Biochemist: The target is the cell shape determination protein CcmA from Alphaproteobacteria, possibly just one domain: MAEHDKNDGAIFIGAGVELKGEVSVPGVASVDGKFEGTLKAKSLIVGPSGHVTGQISVDTAEVRGTVADHLVVQSNLILRSTGSITGTIAYSKVMVEEGGSLAGTIEKIAKASAADGEHKVVPLHAGE

The starting binder is a nanobody: EVQLVESGGGLVQAGGSLRLSCVASGIINDDDVMAWYRQPPGNERDWVATIVENVKLYADSVKGRFTVSRDNAKNTLYLQMNSLEPEDTATYYCWDSDNMIWGQGTLVTVSS

In silico complex, binder last:
């Protein structure tokens, strides 16, 4: 596997490639083709021609193409102007560029005190 | 390596309730994305519910009847299933995103 930012565990799905399956990489998953299935990665990059469908769990995501079904982004979700995300989405932080589309069931991952009443009790434990 | 073991399945009359458990052999944390899926006989595996931190997400077909939860101290994920219907008959699987693993499943049969 070629070195990419000192990560050996990356995958690149080029335009015209279709992959179905379960993929886990410790680093970057870059998708310009079509992926369907279960994906675990540190970072997801979906190019303008990329289509990702299924159960997606990542720390960060940058989306210029399409993502559908079930997406969990634990840190930063960046939806670029050409991007579209539909379905069930859980996120921590999100930025949507003008033109990006985000639709469906959308829930913010709550550990941050977003409400003025402090959401500190919402975790399983008092110190959550 | 983490392993997942589901239990609590069985035969139940329509309208009844069951609680499924999924015990992980390793430590689970709030930021682990865990889920329940089900595979009806002769069909594809369908998503049922997902939990990450305090976020709980449900398929439309089970919303209001099923509740996902977990107890990190016991390394256990739960699915409380109420108002069961024959359409809920399936093998139920626990899934852990961090380890990309499935349990072996527990069969739930709902008789009319």
């Amino acid at each position: 596997m070629a070195e990419h930012d000192k990560n050996d565990g990356a995958i690149f799905i080029g335009a015209g490639v279709e992959l179905k399956g379960e993929v886990s990489v410790p680093g970057v998953a870059s998708v310009d083709g079509k992926f369907e299935g279960t994906l675990k990665a540190k970072s997801l990059i979906v190019g303008p021609s990329g289509h990702v469908t299924g159960q997606i769990s990542v720390d960060t995501a940058e989306v210029r193409g399409t993502v559908a079904d079930h997406l969990v982004v634990q840190s930063n979700l960046i939806l670029r102007s050409t991007g579209s995300i539909t379905g069930t989405i859980a996120y921590s932080k999100v930025m949507v560029e003008e033109g990006g589309s985000l639709a469906g069931t959308i829930e913010k991952i709550a550990k941050a005190s977003a409400a003025d009443g402090e959401h500190k009790v919402v975790p399983l434990h008092a110190g959550e | 390596e983490v392993q997942l073991v589901e239990s609590g399945g069985g035969l139940v009359q329509a309208g009844g309730s069951l609680r499924l458990s999924c015990v992980a052999s390793g430590i689970i944390n709030d930021d682990d994305v865990m889920a329940w899926y089900r595979q009806p006989p002769g069909n594809e595996r369908d998503w049922v519910a997902t939990i990450v931190e305090n976020v709980k997400l449900y398929a439309d077909s089970v919303k209001g009847r099923f509740t996902v939860s977990r107890d990190n101290a016991k390394n256990t994920l739960y699915l409380q299933m109420n108002s069961l219907e024959p359409e809920d008959t399936a093998t139920y699987y626990c899934w852990d995103s961090d380890n990309m693993i499935w349990g072996q499943g527990t069969l739930v049969t709902v008789s009319s």

Which site are we discussing?

Structural biologist: It spans the target's strands at Glu22 to Ser24, Thr38 to Lys40, Gln55 to Ser57, His70, Val72, Thr88 to Ala90, Thr105, Glu107 and Lys108, plus loop residues Gln74 and Ile109 to Lys111. Numbering is sequential along each chain, with no antibody scheme. All structures and binding effects here are predictions rather than measurements. Each trial mutates the parent, meaning the best binder so far. The starting one has no reliable placement on the target.

Biochemist: Any binding benefit from Asp31 to Leu in CDR1, with Ser97 to Gln and Met100 to Val in CDR3?

Structural biologist: None. It's a predicted liability. One mutation trades a charge for a hydrophobic group, but neither parent nor variant docks convincingly, so contacts can't explain the decline.

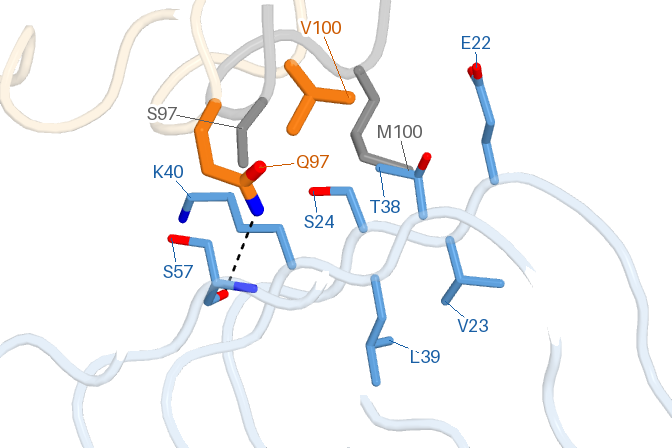
Ser97 to Gln and Met100 to Val with target Ser24, Thr38, Lys40 and Ser57; old side chains are gray, new ones orange and target residues blue. Each close-up shows one of several predicted models, with close polar atoms joined by dashes; only those that persist from model to model count as bonds in the text.

Biochemist: Would Val33 to Leu in CDR1 and Val52 to Leu in CDR2 make a stronger or a weaker candidate?

Structural biologist: Weaker, the prediction says. Both side chains grow by a carbon, and the binding mode stays unresolved.

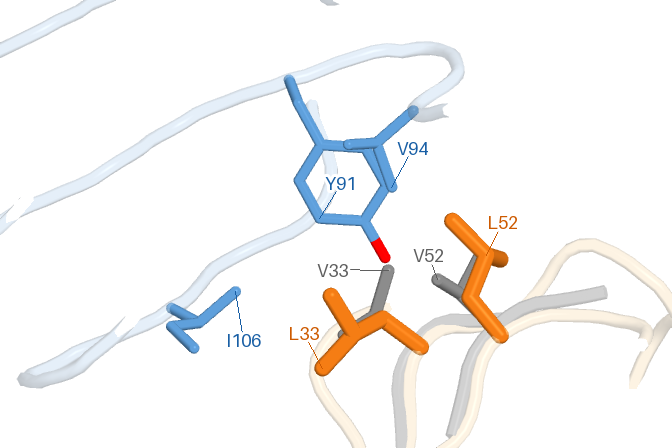
Val33 to Leu and Val52 to Leu, the parent overlaid on the variant's pose, with target Tyr91, Val94 and Ile106.

Biochemist: What are Asp31 to Glu, Val33 to Asn and, in CDR3, Asp98 to His likely to do to binding?

Structural biologist: Likely diminish it. Position 33 turns polar and 98 loses its negative charge, but there is no dependable interface to interpret.

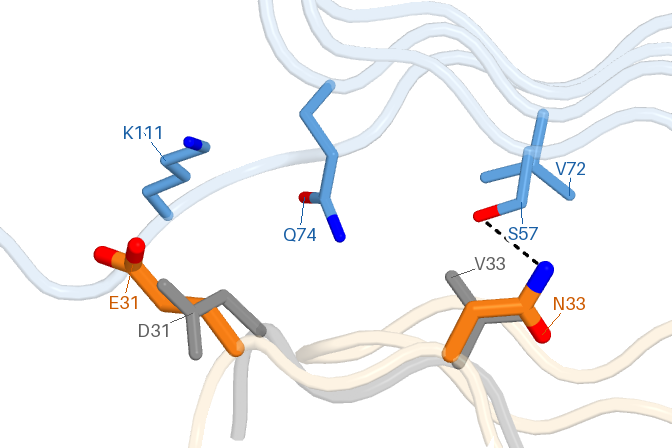
Val33 to Asn and Asp31 to Glu with target Ser57, Val72, Gln74 and Lys111.

Biochemist: With Asn54 to Asp and Leu57 to Met, both in CDR2, is the variant expected to keep, gain or lose binding?

Structural biologist: Likely to lose binding. An added charge and a more flexible hydrophobic side chain leave the placement uncertain.

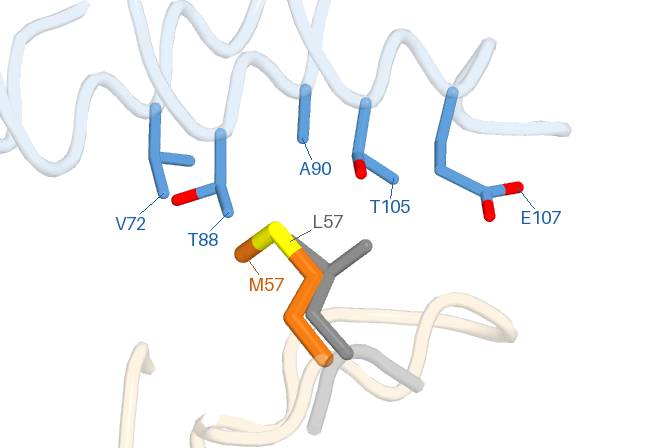
Leu57 to Met with target Thr88, Ala90, Thr105 and Glu107.

Biochemist: Would you expect Val33 to Ile and Asn54 to Tyr to loosen the binder's hold?

Structural biologist: Yes, it loosens in the prediction. Both add bulk without establishing any trustworthy contact.

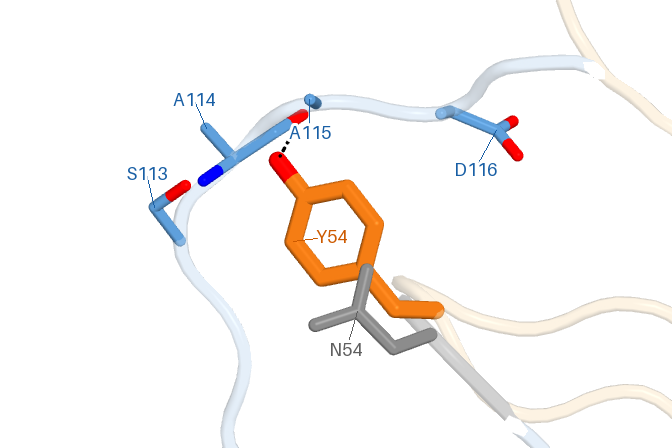
Asn54 to Tyr, the parent overlaid on the variant's pose, with target Ser113 to Asp116.

Biochemist: Any benefit from Asp30 to Asn in CDR1, with Asn54 to Pro?

Structural biologist: None; binding is predicted to suffer. Proline restricts the backbone, though with no settled complex I can't call that the cause.

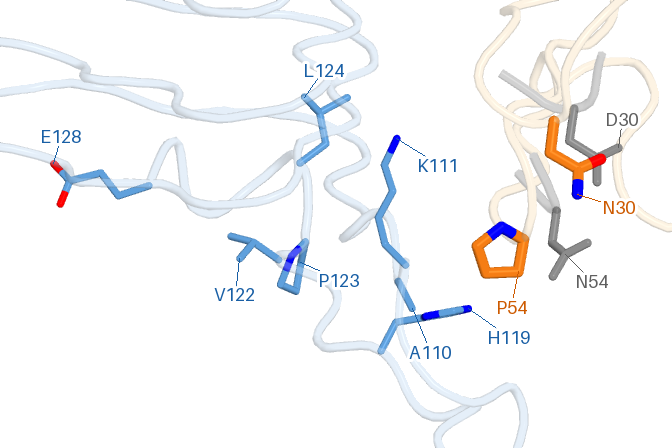
Asn54 to Pro and Asp30 to Asn with target Ala110, Lys111 and His119.

Biochemist: Stronger or weaker with Asn54 to Val, Val55 to Ile and Asp98 to Ser?

Structural biologist: Weaker, by prediction. CDR2 becomes more hydrophobic and CDR3 less acidic, yet no credible docking emerges. The starting sequence is still the parent.

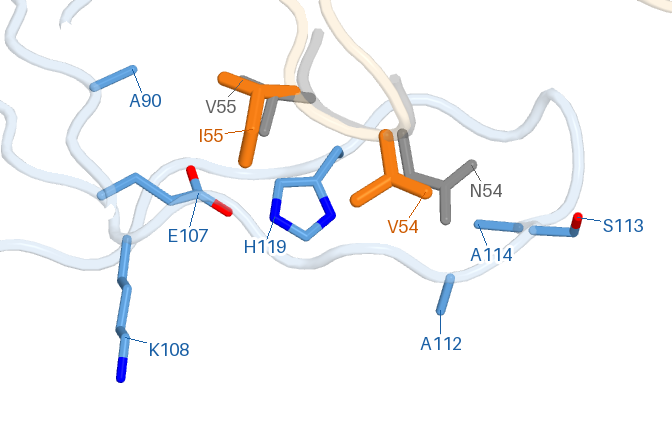
Val55 to Ile and Asn54 to Val with target Ala90, Glu107, Lys108 and Ala112.

Biochemist: What are Leu57 to Phe and Ser97 to Met likely to do to binding?

Structural biologist: Likely enhance it, and greatly. The nanobody now takes a defined position. Its Phe57 lies against target Thr88, Ile89, Ala90, Thr105 and Glu107, while its Met97 rests on target Thr38, Gln55, Ile56 and Ser57.

A broad ring can cover small side chains such as threonine and alanine, and flexible methionine can fit along the carbon portions of polar ones. I infer that they anchor two separate patches, though this trial can't divide the credit. Both mutations go into the new parent.

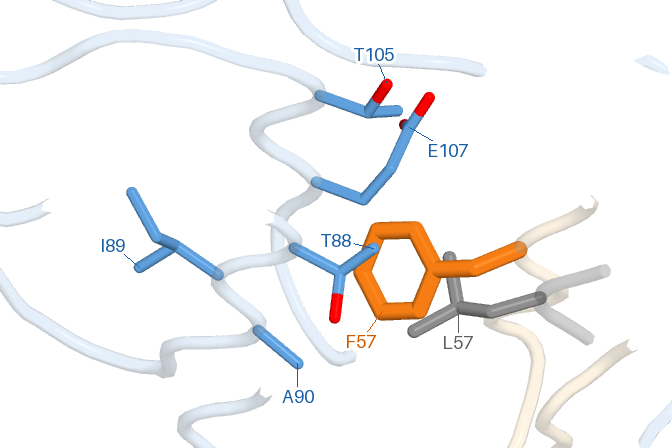
Leu57 to Phe with target Thr88, Ile89, Ala90, Thr105 and Glu107.

Biochemist: Should it keep, gain or lose binding with Asp31 to His, Asn54 to Gly and Asp98 to Ser?

Structural biologist: Likely to lose a great deal. In the parent, Asp31 hydrogen-bonds through its backbone to target Gln74. The binder's Asn54 touches target Ala110 and hydrogen-bonds to the backbone there and at Lys108, and its Asp98 forms a salt bridge with target Lys40. The variant no longer docks reliably. Removing the amide and the charge could each matter, but they aren't tested separately.

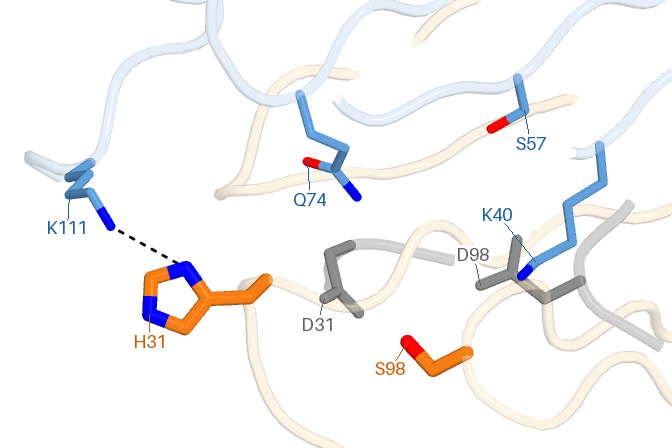
Asp31 to His and Asp98 to Ser with target Lys40, Ser57, Gln74 and Lys111.

Biochemist: Would you expect Asp30 to Trp, Phe57 to Tyr and Asp98 to Asn to loosen the hold?

Structural biologist: Yes, the predicted hold loosens sharply, and the placement becomes uncertain. The parent's Asp30 only grazes target Ala114, so it has little contact to lose, although tryptophan is much bulkier. Tyrosine adds a hydroxyl that the patch around target Ala90 may not accommodate, and asparagine can't form the salt bridge with target Lys40. Any of the three could contribute.

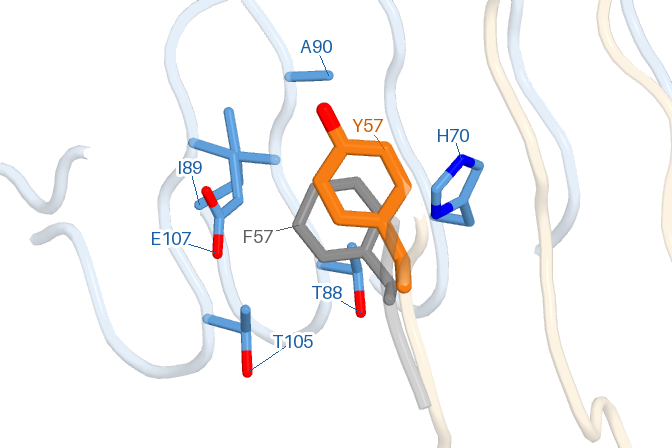
Phe57 to Tyr with target His70, Thr88 to Ala90, Thr105 and Glu107.

Biochemist: Any binding benefit from Phe57 to Ala and Met100 to Ile?

Structural biologist: None. It's a large predicted liability, leaving no defined complex. Alanine can't span the surface the ring covers. The parent's Met100 lies on target Ser24 and Thr38, where shorter, branched isoleucine may also fit less well.

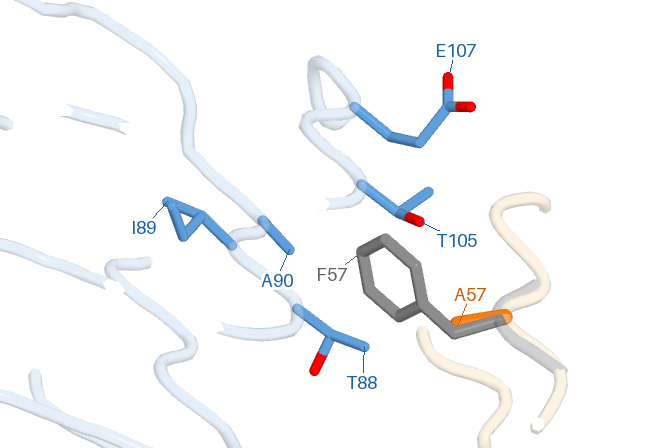
Phe57 to Ala, overlaid on the parent's pose, with target Thr88 to Ala90, Thr105 and Glu107.

Biochemist: Would Phe57 to Tyr with Asp98 to Tyr be a stronger or a weaker candidate?

Structural biologist: Much weaker in the prediction, again without a dependable placement. Keeping a ring at 57 isn't enough here. But both Tyr57 variants also remove the acid that pairs with target Lys40, so the hydroxyl can't be blamed alone.

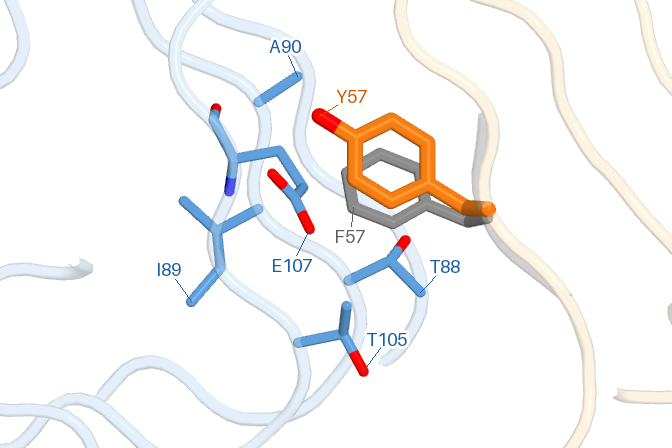
Phe57 to Tyr, overlaid on the parent's pose, with target Thr88 to Ala90, Thr105 and Glu107.

Biochemist: What are Asp31 to Gln, Glu53 to Tyr in CDR2 and Asn99 to Arg in CDR3 likely to do?

Structural biologist: Likely enhance binding. The binder's Gln31 keeps the backbone hydrogen bond to target Gln74, which needs no particular side chain. Its Tyr53 sits against target Ile109 and Lys111, as the glutamate did, and position 99 makes no lasting contact before or after.

Since the partners are unchanged, contacts don't explain the gain. A ring may cover isoleucine and the lysine's carbon chain better, or the less negative overall charge may help. All three mutations carry forward into the new parent.

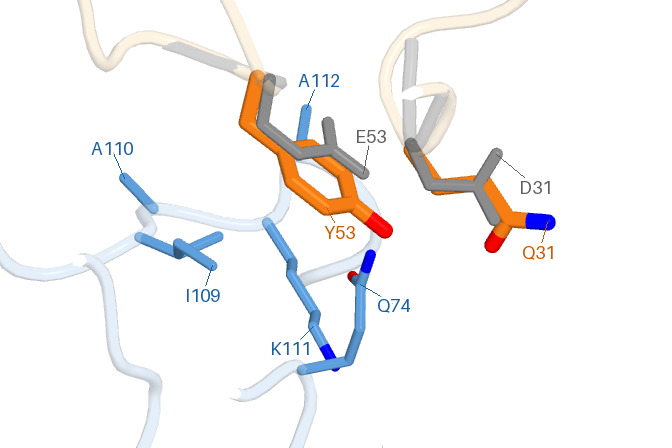
Glu53 to Tyr and Asp31 to Gln with target Gln74 and Ile109 to Ala112.

Biochemist: With Tyr53 to Thr and Asp98 to Asn, is binding expected to be kept, gained or lost?

Structural biologist: Likely to lose some, though the nanobody stays docked. Its Thr53 still touches target Ile109 but no longer Lys111, which fits the idea that this position needs reach. In this parent, Asp98 holds target Lys40 through a backbone hydrogen bond; Asn98 also hydrogen-bonds to that lysine and lies against it. So docking can survive without the acid, although the lost charge may share in the decline.

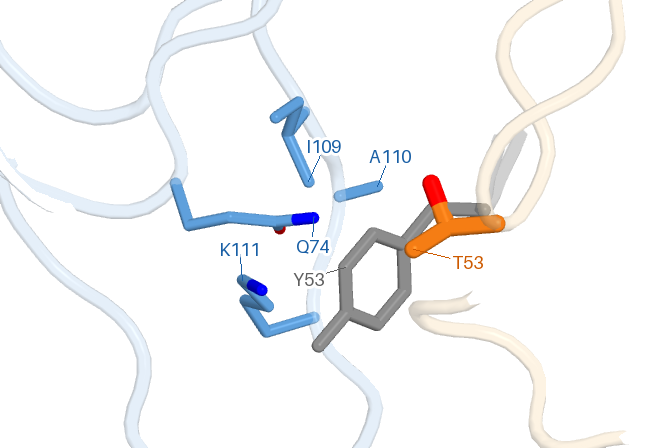
Tyr53 to Thr with target Gln74, Ile109, Ala110 and Lys111.

Biochemist: Would you expect Val52 to Gly, Val55 to Ala and Phe57 to Asp to loosen the hold?

Structural biologist: Yes, severely in the prediction, and no reliable docking remains. The parent's Val52 meets target Val72, and its Val55 meets target Glu107 and Ile109. Shrinking both strips hydrophobic surface from CDR2, while Asp57 would replace the ring with a negative charge near target Glu107. These effects plausibly add up.

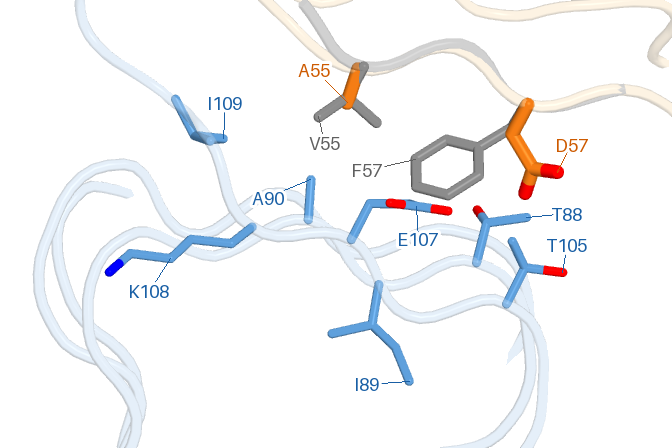
Phe57 to Asp and Val55 to Ala, overlaid on the parent's pose, with target Thr88 to Ala90, Thr105 and Glu107 to Ile109.

Biochemist: Any binding benefit from Gln31 to Asp and Phe57 to Leu?

Structural biologist: None; the predicted loss is large. The binder's Asp31 retains the backbone bond to target Gln74. Its Leu57, however, reaches only target Glu107, giving up Thr88, Ile89, Ala90 and Thr105, and the binder's Val52 loses target Val72 too. Because Asp31 is compatible with the earlier well-docked parent, I suspect the missing ring. Leucine is hydrophobic, but apparently too small or the wrong shape.

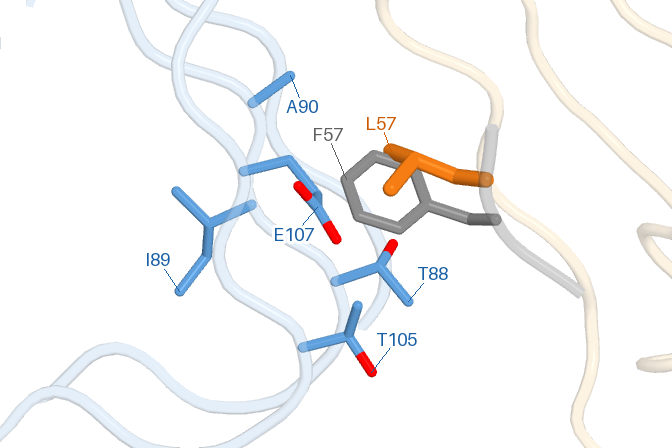
Phe57 to Leu with target Thr88, Ile89, Ala90, Thr105 and Glu107.

Biochemist: Which design comes out best overall?

Structural biologist: The one carrying Asp31 to Gln, Glu53 to Tyr, Leu57 to Phe, Ser97 to Met and Asn99 to Arg. It has a confidently modelled interface and is predicted to bind far better than the start: EVQLVESGGGLVQAGGSLRLSCVASGIINDQDVMAWYRQPPGNERDWVATIVYNVKFYADSVKGRFTVSRDNAKNTLYLQMNSLEPEDTATYYCWDMDRMIWGQGTLVTVSS

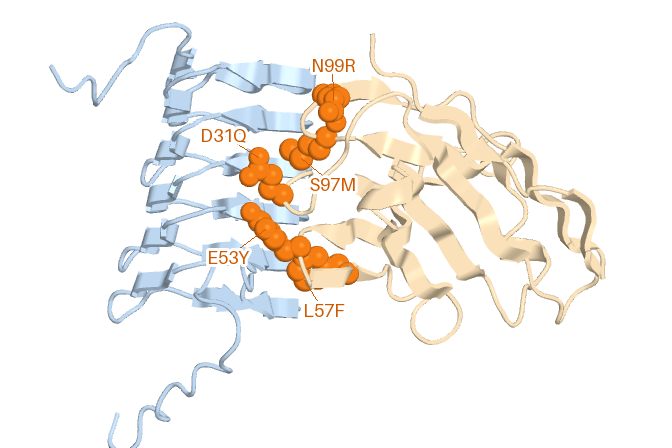
The whole final complex, with the target pale blue, the binder pale orange and side chains that differ from the start as orange spheres.

Biochemist: So what does this target want from a binder?

Structural biologist: The predictions favor two hydrophobic anchors: Phe57 over the target's Thr88 to Ala90, Thr105 and Glu107, and Met97 over its Thr38 and Gln55 to Ser57. Around them, the binder's Val33 and Val52 cover target Val72, its Val55 and large Tyr53 flank target Ile109, and its Met100 meets target Ser24 and Thr38. The binder's Trp95 and framework Tyr37 both contact target Gln55, and framework Trp47 lies on target His70.

For polar contacts, they favor Asn54 bonding to the backbone of target Ala110, Asp98 beside target Lys40, and the backbone of Gln31 bonding to target Gln74.

They argue against replacing Phe57 with Ala, Leu, Asp or Tyr, shrinking the CDR2 side chains, or swapping out Asn54 or Asp98. Every trial combines mutations, so these preferences are inferences, with Phe57 the best supported.